The starting design, a 91-residue minibinder, laid its first helix across a largely hydrophobic face of a DUF3089 domain-containing protein from Bacteroides and paired its first strand with a strand near the end of the target sequence.

Target sequence: MWYAERNDQGDGVDVFYIPSTWEFDWKTSDSLVSHYADPSLPEHRVHMETEMAKVTEYMASGNNFYSPHYRNITLDSWATFNEDTIARRYMDVSFKDVKAAFRHFLINYNQGRPFILAGFSQGGKSVVELMKHLSEEERKRMIATYVFGIQGYSC

Starting design: MTREELLEYAIEMFREMAEFFREMFEEFVEELRERGEDVEDVSLEPYMFLFDGDGELVEAEIIDFKADGGREVRVYKDPEEVEEVYRELMR

Backbone model:
């Protein structure tokens, strides 16, 4: 599932933007606690779409903008401040979605154009993880990466 | 466009987005406070990094929380400063 904005006039660059997390832990229809956003739910999509829309104001004219919905880990996951819990939840689900979306972008939309990877918060972590998985050819096409991260400390 | 021109374009766009993302970081922190997070027990230090296509850090911006609740933004654009900040954060 995508939010995408194209510049059909453009010989510009592609931007692959990975949004943040905006959901807290929630109960599924089975009354189990979920630690992941569910992109099939409109209320979970709207927060990511609002972020995406604001970002496109700054990625404006001449560029093609692509951003995935994904099963990001909840804010409550980050609030544990438990590195093993965060890493396990993120790598088990969230990064698989991000990696699949990125591969889909490269195959179906990018078409060999120069591109920028960008991400905010959990999306910034996703950019860093994607950088570890780039082929030499993909790295040559990547102009830059923008990492907007947050370093947290438990006082 | 040449690769050099593309990178220059990316740098200028990064700076414009950095101003926007400073506002987003502030909104994100406020959201945590409104949902009952005890901010006195948690410290958040937002950062914005620009890497080139080879993975070299080109520019950094860091927002520091101050003891009085204010915020200070530090911008690093000189290669030597940028490298030192990166090493410190990635220790």
């Amino acid at each position: 599932m995508w939010y995408a904005e194209r510049n059909d006039q453009g010989d510009g660059v592609d931007v692959f933007y990975i949004p943040s997390t905006w959901e807290f832990d929630w109960k599924t229809s089975d009354s189990l606690v979920s630690h992941y956003a569910d992109p099939s739910l409109p209320e979970h999509r709207v927060h990511m779409e609002t972020e995406m829309a604001k970002v496109t104001e700054y990625m404006a004219s001449g560029n093609n903008f692509y951003s995935p919905h994904y099963r990001n880990i909840t804010l409550d996951s980050w609030a544990t401040f438990n590195e093993d819990t965060i890493a396990r939840r993120y790598m088990d689900v969230s990064f698989k979605d991000v990696k699949a979306a990125f591969r889909h972008f490269l195959i179906n939309y990018n078409q060999g154009r120069p591109f920028i990877l960008a991400g905010f918060s959990q999306g910034g972590k996703s950019v860093v993880e994607l950088m570890k998985h780039l082929s030499e050819e993909e790295r040559k096409r990547m102009i830059a990466t923008y990492v907007f991260g947050i370093q947290g400390y438990s006082c | 466009m040449t690769r050099e021109e593309l990178l220059e374009y990316a740098i200028e766009m990064f700076r414009e987005m950095a101003e926007f993302f400073r506002e987003m970081f502030e909104e994100f922190v406020e959201e945590l406070r409104e949902r009952g997070e005890d901010v006195e027990d948690v410290s958040l230090e937002p950062y914005m990094f620009l890497f080139d296509g080879d993975g070299e850090l080109v520019e950094a911006e860091i927002i520091d929380f101050k003891a009085d609740g204010g915020r200070e933004v530090r911008v690093y654009k000189d290669p030597e400063e940028v490298e030192e900040v990166y090493r410190e954060l990635m220790r």

All structures and binding changes came from computational prediction, not from laboratory measurement.

The first design changed F to H at position 14 and D to N at position 41. Helix residue F14 had contacted target Y146 and F148, and loop residue D41 had formed a backbone hydrogen bond with target C155. Predicted binding was about the same, so neither substitution was kept. H14 only grazed the two rings, and N41 had no stable contact.

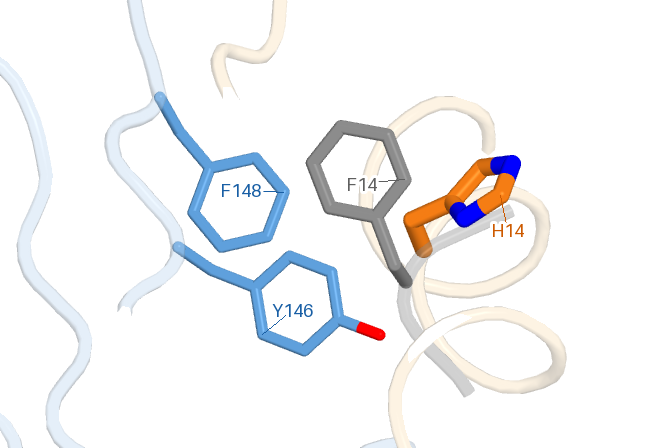
F to H at position 14, with the old side chain gray, the new one orange and target Y146 and F148 blue. These views use one predicted model apiece and draw its polar contacts as dashes; the text counts only contacts that most of the models share.

The next design combined M to A at position 17 with F to N at position 49. Helix residue M17 had rested against target Y58, M59 and F148, while strand residue F49 had paired with target V147. It was predicted to bind worse and was dropped. N49 kept the backbone bond, but A17 scarcely reached the target. Lost hydrophobic packing was a plausible cause, although neither substitution was isolated.

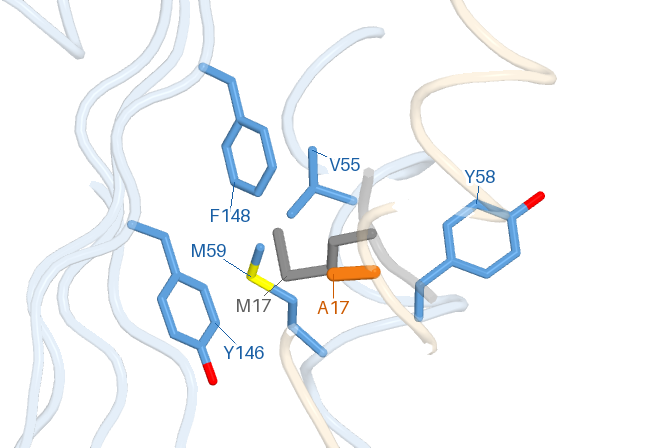
M to A at position 17, near target Y58, M59 and F148.

Further along the helix, F to M at position 28 accompanied R to M at position 35. F28 had touched target W22, L75 and I150, and R35 had touched target F24. Modelled binding changed little, and the starting design remained the running best. M28 only brushed target I150 and M35 made no lasting contact, suggesting that this end of the helix contributed little.

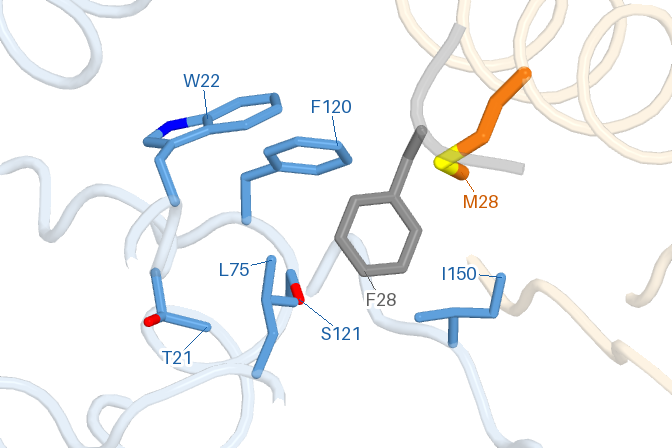
F to M at position 28, near target W22, L75 and I150.

M to L at position 48 was paired with Y to F at position 86. Strand residue M48 had contacted target F148, while Y86, in the second helix, had no stable target contact. This design was predicted to bind far worse and was discarded. L48 still met target F148, and F86 grazed target V128. Binder F14 lost its backbone hydrogen bond to target Y146, but the contacts did not readily explain so large a decline.

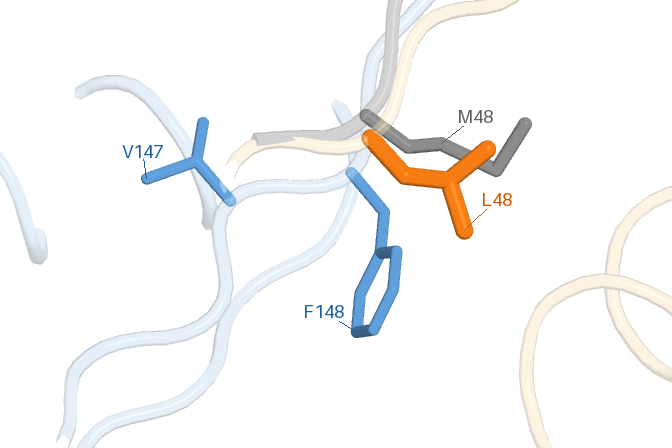
M to L at position 48, near target V147 and F148.

Another design changed V to Y at position 42 and F to Y at position 51. V42 had touched target F81, while F51 had paired with target T145 and leaned on V147. Predicted binding was similar, leaving the running best unchanged. Y51 added packing against target M131 and T145, whereas Y42 lost its contact, so the effects may have cancelled.

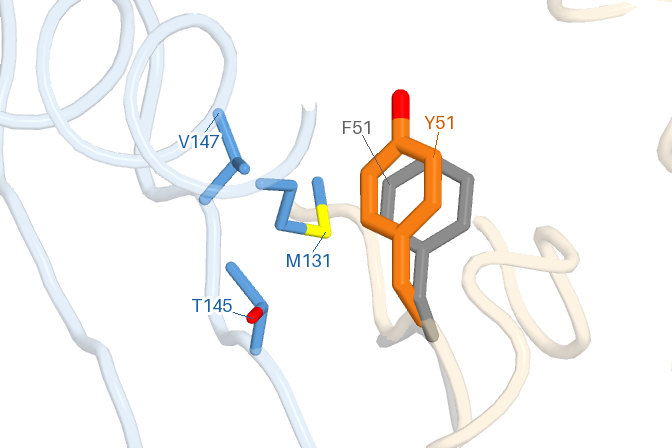
F to Y at position 51, near target M131, T145 and V147.

M to L at position 13 was then combined with D to N at position 41. Helix residue M13 had sat against target M59 and Y146, and D41 had bonded to the backbone of target C155. The design was predicted to bind better and became the running best. Both new residues retained those contacts, and binder P46 gained one with target I150. Leucine's lower flexibility or the removal of a charge may have helped, but the contacts offered no clear explanation.

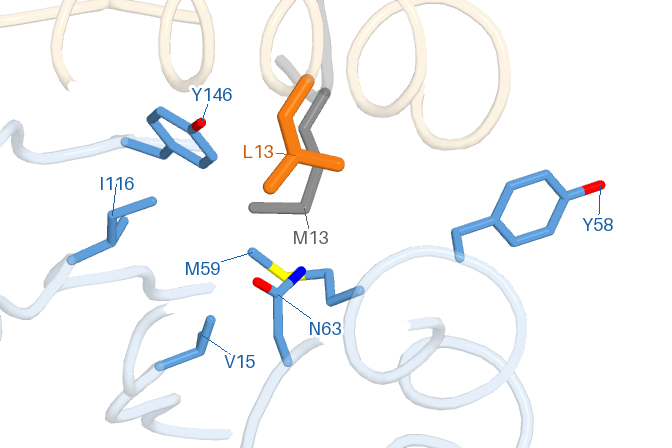
M to L at position 13, near target M59 and Y146.

On this background came F to A at position 28 and S to M at position 43. Here F28 had contacted target W22 and F120, and S43 had paired with target Y153. The design was predicted to bind about as well and was not kept. A28 lost contact, while M43 preserved the backbone bond and lay against target Y153 and C155, possibly compensating.

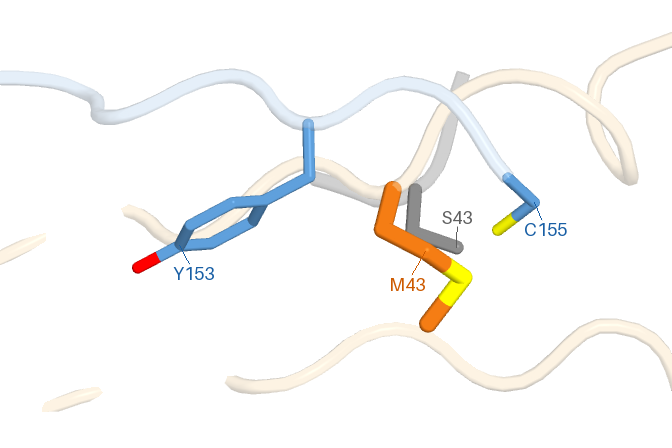
S to M at position 43, near target Y153 and C155, with the old binder overlaid on the new pose.

The following design changed V to S at position 42 and P to A at position 46. Loop residue V42 had touched target F81, and strand residue P46 had touched target I150. It was predicted to bind better, and both substitutions were carried forward. S42 hydrogen-bonded to the backbone of target G152, and A46 met target F148. The strand pairing slid by two residues, so that binder S43 faced target Q151 instead of Y153. Proline lacks an amide hydrogen and fits strands poorly, so its removal may have eased this shift, although the serine bond could also have contributed.

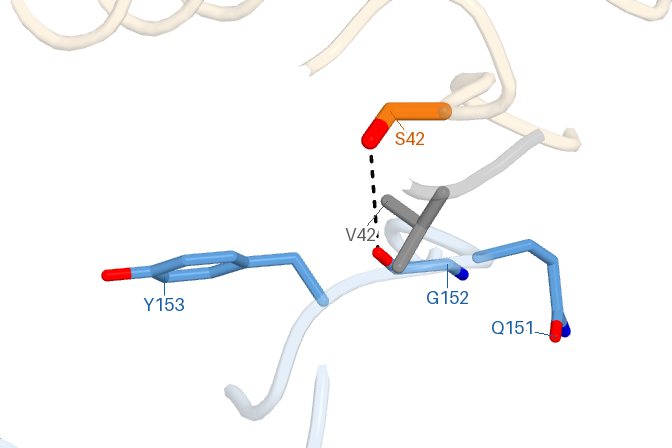
V to S at position 42, near target Q151, G152 and Y153, with the old binder overlaid on the new pose.

A to S at position 18 came with A to V at position 46. Both alanines had touched target F148, A18 only lightly. Predicted binding held level, and the alanines stayed. S18 and V46 made much the same contacts, suggesting that neither a hydroxyl nor a branched side chain added much.

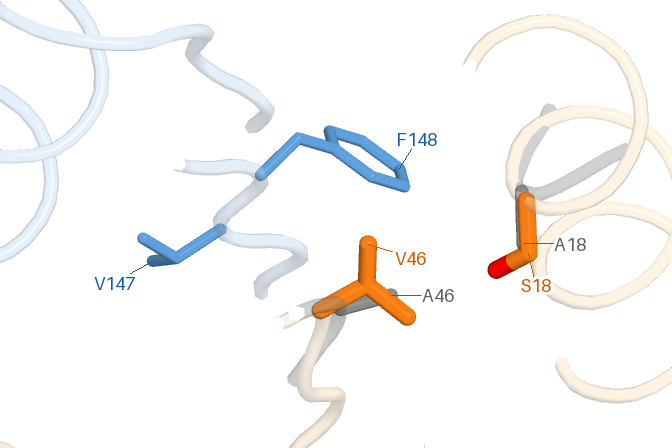
A to V at position 46 and A to S at position 18, near target V147 and F148.

Next came L to M at position 13 and N to G at position 41. L13 had contacted target M59 and Y146, and N41 had skimmed target Q151. With no clear change in predicted binding, the running best stood. M13 additionally reached target I116, while G41 remained peripheral. Leucine therefore appeared not to be essential in this pose.

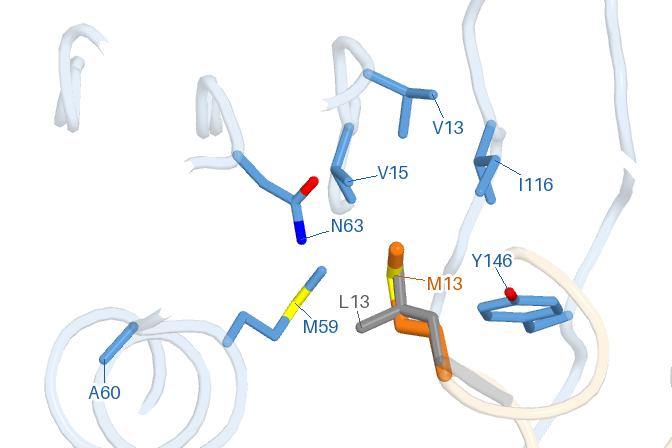
L to M at position 13, near target M59, I116 and Y146.

E to H at position 16 was joined by A to V at position 18, two helix sites that had lightly touched target Y58 and F148, respectively. The design was predicted to bind comparably and was not adopted. Both contacts stayed faint, consistent with positions at the margin of the interface.

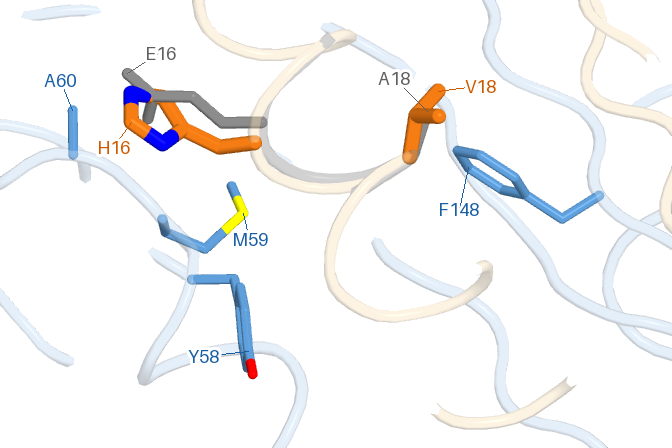
E to H at position 16 and A to V at position 18, near target Y58 and F148.

L to E at position 13 and M to R at position 90 introduced two charges. L13 had met target M59 and Y146, and M90, in the second helix, had met target V128, M131 and K132. Computed binding was about level, and neither was retained. E13 kept its packing and hydrogen-bonded to target N63 and the A60 backbone, while R90 lost only M131. Long side chains probably allowed nonpolar contact despite their charged tips.

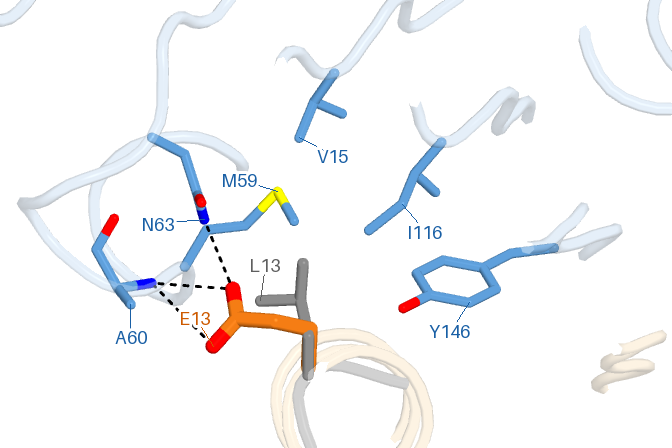
L to E at position 13, near target M59, A60, N63 and Y146.

F to M at position 20 was combined with F to G at position 49. F20 had covered target helix residues K54, V55 and Y58, and F49 had paired with target T145. The design was predicted to bind far worse and was set aside. M20 lost target V55, and G49 paired with target V147 as the strand slipped back to its earlier register. Flexible glycine may have destabilized the strand, although the missing ring at position 20 could also have mattered.

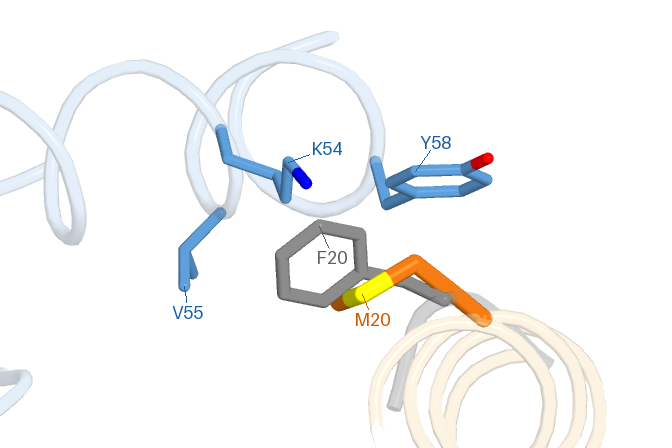
F to M at position 20, near target K54, V55 and Y58.

A further design changed F to L at position 51 and L to I at position 89. F51 had contacted target R139 and M142 and paired with I143, while L89 had touched target V128 and V147. Predicted binding hardly moved, and the running best was retained. L51 added packing against target I143 and A144, perhaps offsetting the loss of stable contact at position 89.

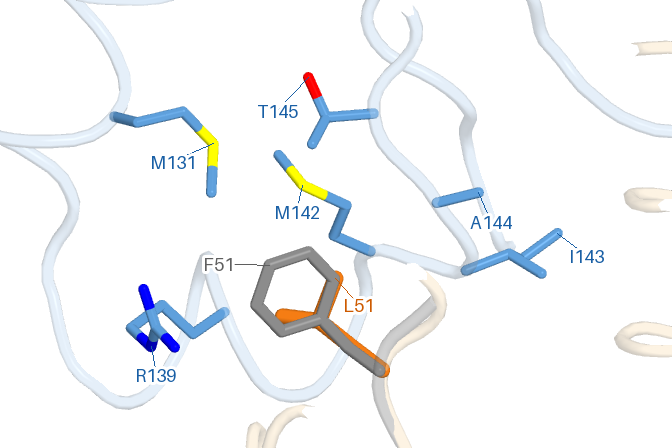
F to L at position 51, near target R139, M142, I143 and A144.

A to W at position 18 accompanied E to R at position 45. A18 had grazed target F148, while E45 had paired with target G149 and rested against Q151. The design was predicted to bind similarly and was not carried forward. W18 engaged target F148 more fully, but binder S42 lost its hydrogen bond. R45 kept both contacts, suggesting that its backbone mattered more than its charge.

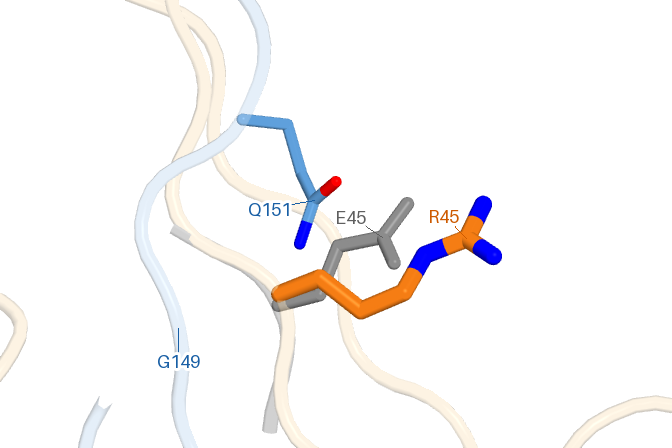
E to R at position 45, near target G149 and Q151.

The best design overall carried M to L at position 13, D to N at position 41, V to S at position 42 and P to A at position 46. It was predicted to bind far better than the start, with a confidently modelled interface.

Final design: MTREELLEYAIELFREMAEFFREMFEEFVEELRERGEDVENSSLEAYMFLFDGDGELVEAEIIDFKADGGREVRVYKDPEEVEEVYRELMR

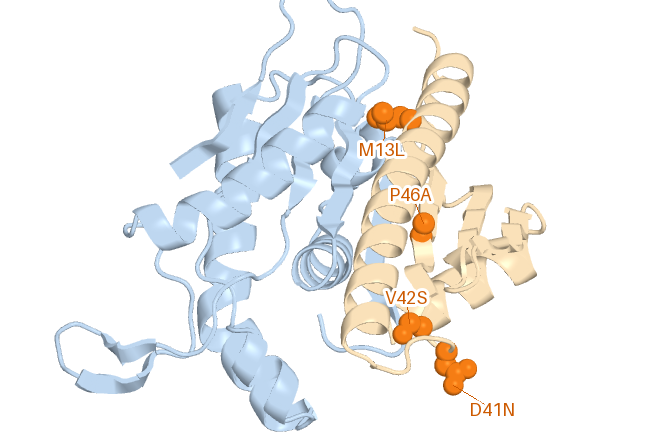
The final complex, with the target pale blue, the binder pale orange and the substituted side chains as orange spheres.

The predictions favored a binder whose strand residues 43 to 51 paired with target Q151 to I143, with serine at position 42 and alanine or valine rather than proline at 46. Alongside it, the large hydrophobic helix residues F14, M17, F20 and F21 covered target Y146, F148, Y58 and F120, while the second helix reached target V128 and M131. Binder position 13 accepted leucine, methionine or glutamate, position 14 tolerated histidine in the starting pose, and positions 16, 18, 28, 41 and 45 were also permissive. The substitutions to avoid, each tested only as a pair, were replacing F49 with asparagine or glycine while shrinking M17 or F20, and combining leucine at position 48 with phenylalanine at 86.